Researcher: How does a nanobody grip a surface that mixes greasy side chains with acids and amides, where covering a polar group without giving it a partner costs energy? The target is a putative pterin-4-alpha-carbinolamine dehydratase from Microlunatus, and the site is mostly helical, with an adjoining strand and loop.

The target sequence is: MTRLTAAEIATGLEDLPNWTLSDDQTSISTSFELADFVAALDLVNQIGHEAEQRNHHPDIDIRWNTVTLVLSTHSAGGLTHKDLELARQINELMGLEEE

The starting nanobody is: QVQLQESGGGLVQAGGSLRLSCATSTHISRLLLMAWFRQAPGKEREFVAVLRTSSGLTDYANSVKNRFTISRDNAKNTVYLQMNSLKPEDTAVYYCAAGTPLVPAREIEGYKNWGQGTQVTVSS

Modeller: It has to fit the nonpolar patches while satisfying the polar groups between them. The structures here are computed, and each mutation's effect is inferred from a structure prediction, not measured. Numbering runs sequentially along each chain, without an antibody scheme. Mutations are always in the nanobody, and each mutant is compared with the parent sequence, the best design up to that point.

Researcher: What happens with R30F in CDR1 and P101A in CDR3?

Modeller: Predicted binding is reduced. The nanobody's R30 hydrogen-bonds to target Q89, though it also lies near the like charge of target R54. Phenylalanine cannot make that bond and only grazes target E50, Q89 and L93. Alanine at 101 keeps proline's backbone hydrogen bond to target A35 and its contact with A39, and nanobody P104 settles against A35. The lost polar contact or a looser CDR3 could be responsible.

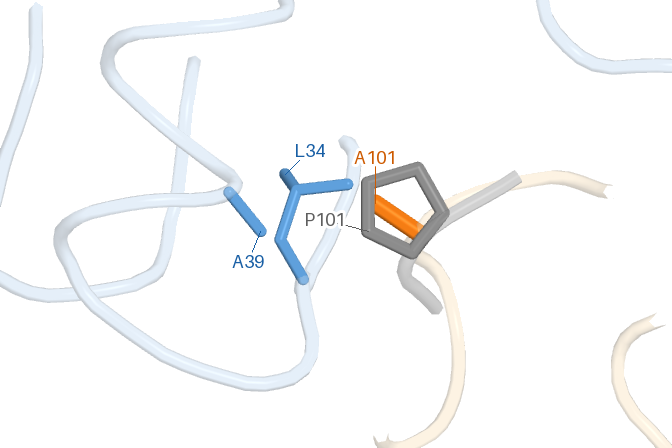
P101A beside target L34 and A39, with the old side chain in gray, the new one in orange and target residues in blue. In every panel, a dashed line is a polar contact in that particular model; the description keeps to bonds found in a majority of the models.

Researcher: And P101Y with P104D, both in CDR3?

Modeller: This mutant is expected to be a much weaker binder. In the parent sequence, P101 lies against target A39 and bonds to the backbone of A35, which P104 just brushes. The mutant cannot be placed reliably, so its contacts are unknown. Tyrosine may be too bulky, or aspartate may be unwelcome near target D36.

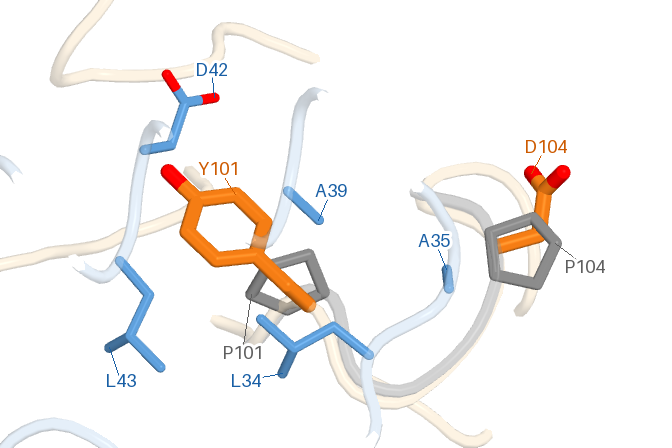
P101Y and P104D with target L34, A35, A39, D42 and L43.

Researcher: What does R52K do in CDR2?

Modeller: The predicted effect is strongly negative. R52 rests against target V38 and forms a salt bridge with D42, and with lysine there is no dependable pose. Since lysine is also positive, charge alone seems insufficient. Arginine's longer reach and flat guanidinium group, which can donate several hydrogen bonds, probably matter.

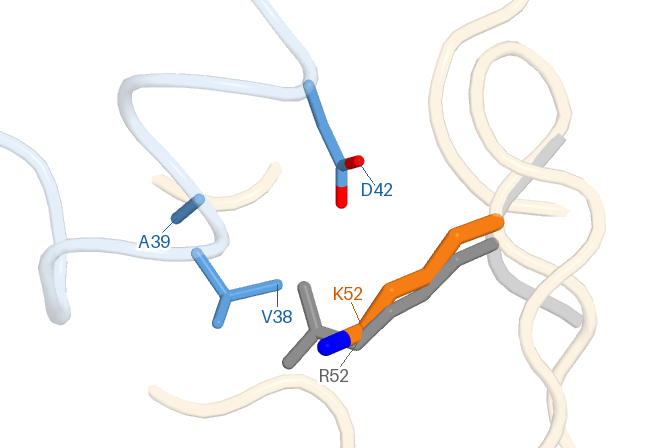
R52K with target V38, A39 and D42.

Researcher: How about R52H together with L102G in CDR3?

Modeller: Predicted binding is sharply reduced, and the complex becomes uncertain. Histidine is shorter than arginine and mostly neutral, a poor basis for a salt bridge to target D42. Glycine removes the side chain that lay against target M94. Either loss could account for the result.

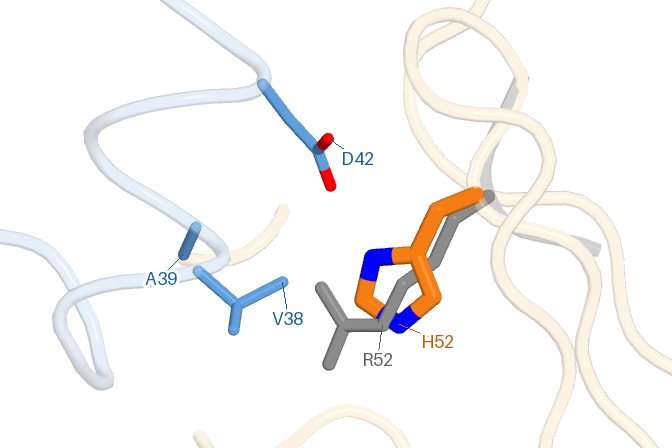
R52H with target V38, A39 and D42.

Researcher: What about R52D?

Modeller: A far weaker binder is expected, with no trustworthy placement. Aspartate puts a negative charge where arginine paired with target D42, which plausibly turns attraction into repulsion. It also offers little nonpolar surface to target V38.

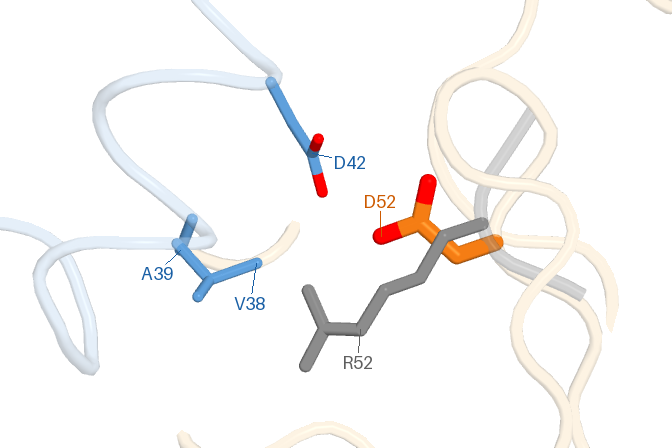
R52D with target V38, A39 and D42.

Researcher: How does L102F fare?

Modeller: Predicted binding is improved. Leucine at this CDR3 position contacts target M94. Phenylalanine keeps that contact and also reaches the target's F32, on the strand, and L34, in the loop. The broad ring appears to cover a hydrophobic patch that leucine only partly uses. L102F joins the parent sequence.

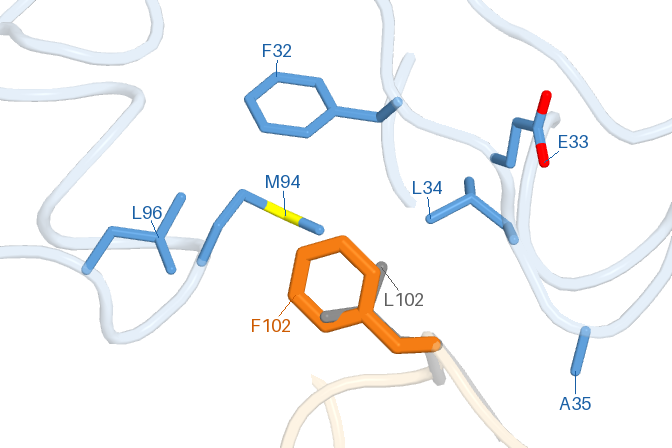
L102F with target F32, E33, L34, A35, M94 and L96.

Researcher: What comes of L32F in CDR1 with P101I?

Modeller: The predicted effect is positive. The nanobody's L32 touches target Q46 and L93, and phenylalanine extends this to D42, L43 and M94. Isoleucine at 101 keeps the backbone bond to target A35 and the contact with A39, while adding L34, D42, L43 and M94. Nanobody P104 also closes onto A35, although R30 loses its bond to target Q89 and T100 leaves M94.

Fuller burial of the nonpolar surface around target L43 and M94 probably outweighs those losses. Neither mutation can take the credit alone, and both are carried forward alongside L102F.

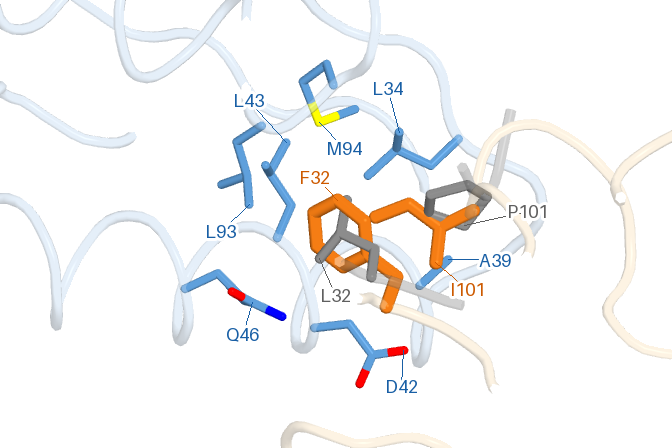
P101I and L32F with target L34, A39, D42, L43, Q46, L93 and M94.

Researcher: Suppose I101P restores the proline, along with P104G?

Modeller: That is expected to be a weaker binder. Proline keeps the backbone bond to target A35 and touches L34, A39 and M94, but misses isoleucine's contacts with D42 and L43. Glycine at 104 hardly meets A35. Thinner packing and a more flexible loop may both contribute.

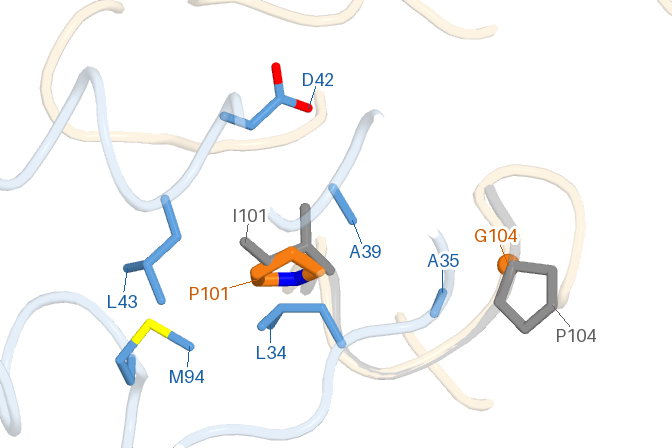
I101P and P104G with target L34, A35, A39, D42, L43 and M94.

Researcher: What about L31K in CDR1 with R52L?

Modeller: Predicted binding is greatly reduced, and no credible pose emerges. The nanobody's L31 bonds to target Q46 through its backbone, which lysine could in principle also do. Leucine at 52 might suit target V38 but cannot pair with D42. Given the earlier single mutations at 52, that is the likelier cause, though L31K may contribute.

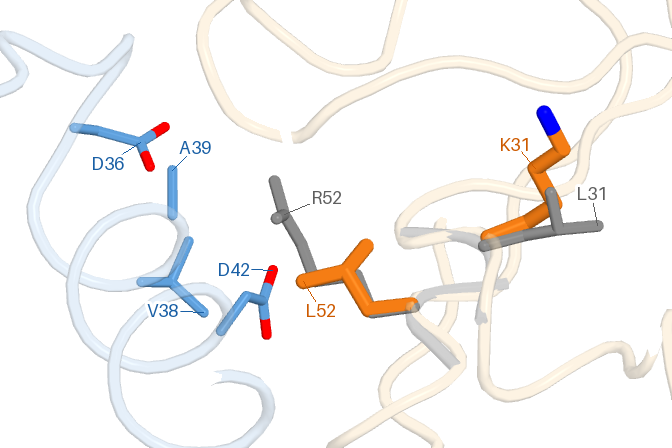
R52L and L31K, with the mutant overlaid on the parent's pose, near target D36, V38, A39 and D42.

Researcher: What does P104Y do alone?

Modeller: Its predicted effect is strongly negative. Tyrosine lies against target A35, as proline does, and adds a hydrogen bond to its backbone. Nanobody R52 even gains a salt bridge with target D36. However, I101 loses its backbone-to-backbone bond with A35. Proline may hold CDR3 in the shape this bond needs, and the new polar contacts seem not to compensate.

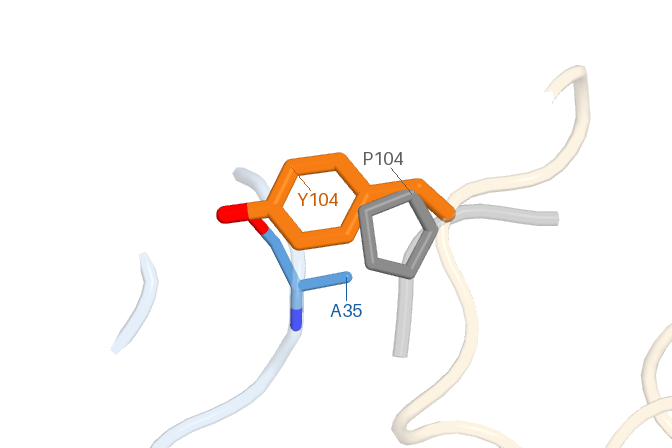
P104Y beside target A35.

Researcher: And F32M in the nanobody, combined with R52T?

Modeller: This mutant is expected to bind far more weakly, and its position on the target is unresolved. Flexible methionine replaces a ring that spans target D42, L43, Q46, L93 and M94. Threonine is too short and lacks the charge to replace the salt bridge to D42. The change at 52 could be enough, so this says little about methionine.

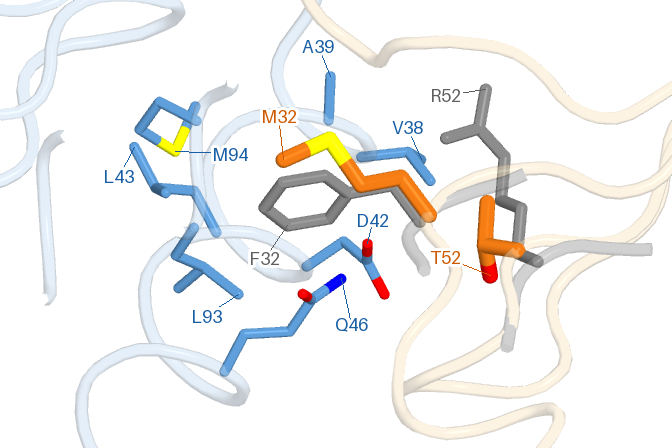
F32M and R52T with target V38, A39, D42, L43, Q46, L93 and M94.

Researcher: How do L57F in CDR2 and P104L fare together?

Modeller: Predicted binding is heavily reduced. The nanobody's L57 skims target V38, whereas phenylalanine makes no consistent contact. Leucine at 104 touches target D36 as well as A35. Elsewhere, nanobody F32 loses target M94, and nanobody F102 loses the target's F32. This suggests that the hydrophobic contacts loosen, though either mutation could be behind it.

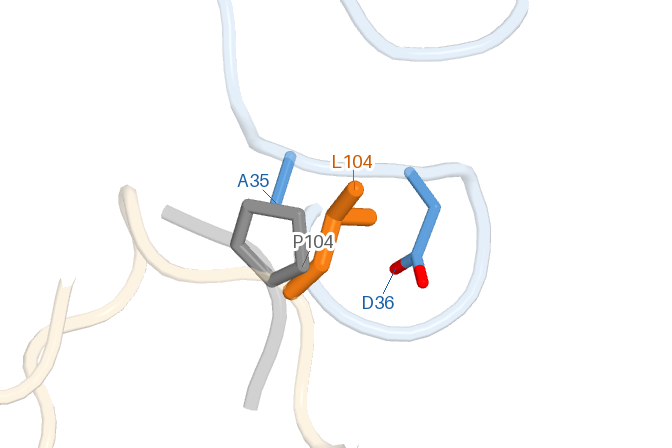
P104L with target A35 and D36.

Researcher: What about the neighbouring mutations R52T and T53Y?

Modeller: The predicted effect is severely negative, with no reliable arrangement of the complex. The side chain that paired with target D42 is gone again. Nanobody T53 has only a glancing contact with target Q46, and whatever tyrosine offers there does not rescue this mutant. Its own effect remains unknown.

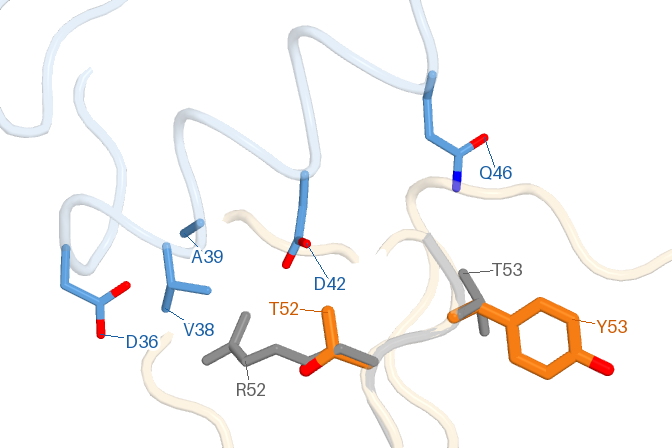
R52T and T53Y, with the mutant overlaid on the parent's pose, near target D36, V38, A39, D42 and Q46.

Researcher: What does R52H do by itself in the current parent sequence?

Modeller: Predicted binding is much reduced. Histidine still contacts target V38, but the salt bridge with D42 becomes a hydrogen bond. Nanobody L57 moves against V38, while I101 loses contact with D42. A neutral hydrogen bond appears to be a poor substitute for arginine's charged pairing.

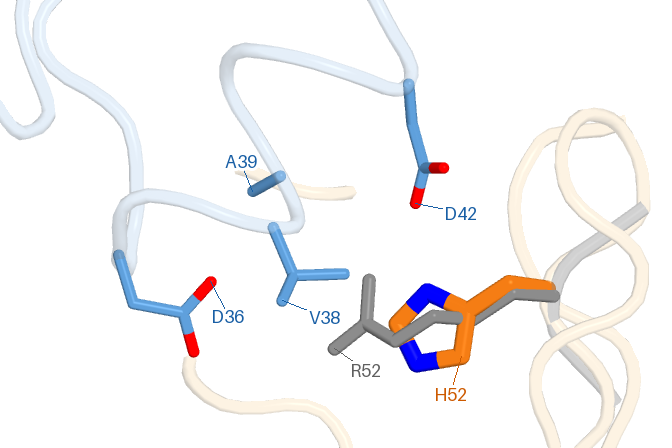
R52H with target D36, V38, A39 and D42.

Researcher: And R52K with F102I?

Modeller: A much weaker binder is expected, and its pose is in doubt. Isoleucine removes the ring that covers target F32, L34 and M94, and may not reach as far. But R52K alone already had a large negative predicted effect, so isoleucine's share is unclear.

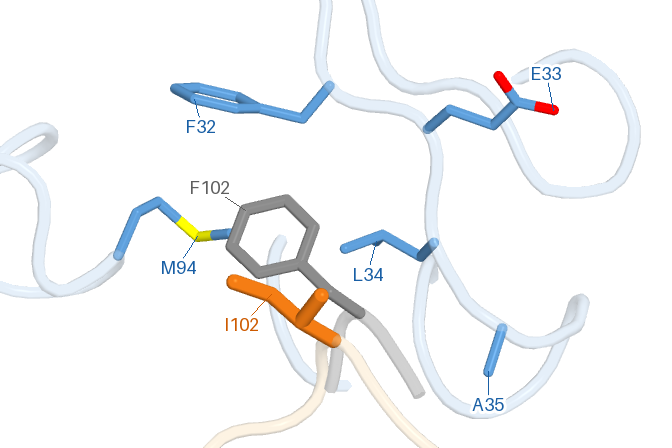
F102I with target F32, E33, L34, A35 and M94.

Researcher: What happens with P104V?

Modeller: The predicted effect is strongly negative. Valine makes only faint contact with target A35. Nanobody R52 gains a salt bridge to target D36, but I101 loses its backbone bond to A35, and nanobody F32 pulls away from target L93 and M94. Valine is close to proline in size, so the likely problem is losing the ring's restraint on the backbone.

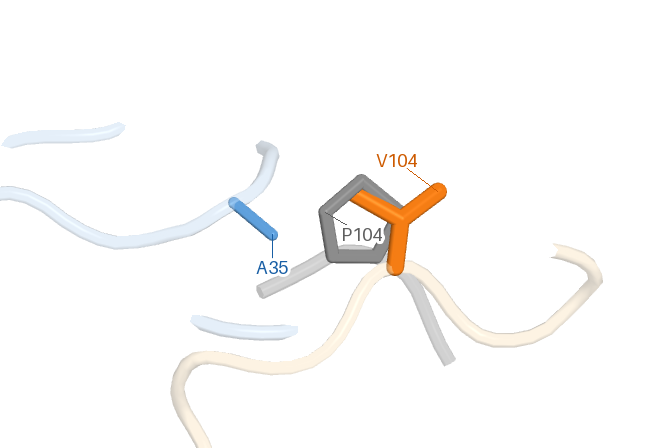
P104V beside target A35.

Researcher: Which design comes out best overall?

Modeller: The one carrying L32F, P101I and L102F. Its predicted binding is greatly improved over the start, and its interface is modelled with confidence.

Its sequence is: QVQLQESGGGLVQAGGSLRLSCATSTHISRLFLMAWFRQAPGKEREFVAVLRTSSGLTDYANSVKNRFTISRDNAKNTVYLQMNSLKPEDTAVYYCAAGTIFVPAREIEGYKNWGQGTQVTVSS

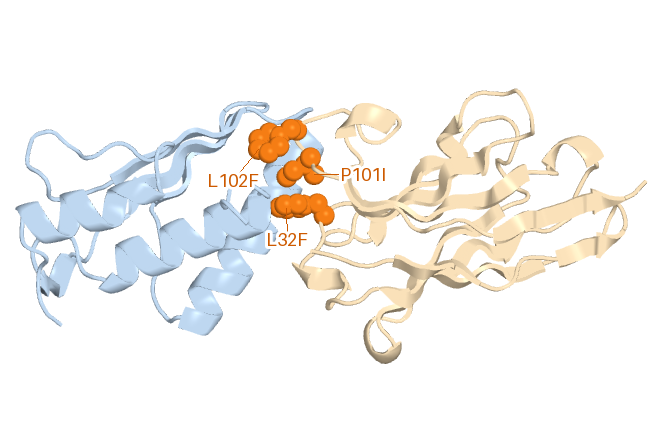
The whole final complex, with the target in pale blue, the nanobody in pale orange and side chains that differ from the start as orange spheres.

Researcher: So what does this target want from a binder?

Modeller: The predictions favor substantial hydrophobic side chains beside a precisely placed positive charge. Phenylalanine at nanobody position 102 covers target F32, L34 and M94. Phenylalanine at 32 and isoleucine at 101, favored as a pair, converge on target D42, L43 and M94. Arginine at 52 lies against target V38 and pairs with D42.

Around them, nanobody S54 contacts target D42, R30 forms a salt bridge with E92, and the backbones of L31 and I101 bond to Q46 and A35. Proline at 104 rests on A35 and probably keeps CDR3 in shape.

The predictions argue against replacing R52, even with lysine, and against replacing P104, even when new contacts appear. They also suggest avoiding extra polar contacts that come at the cost of the backbone bond to target A35 or the packing around M94.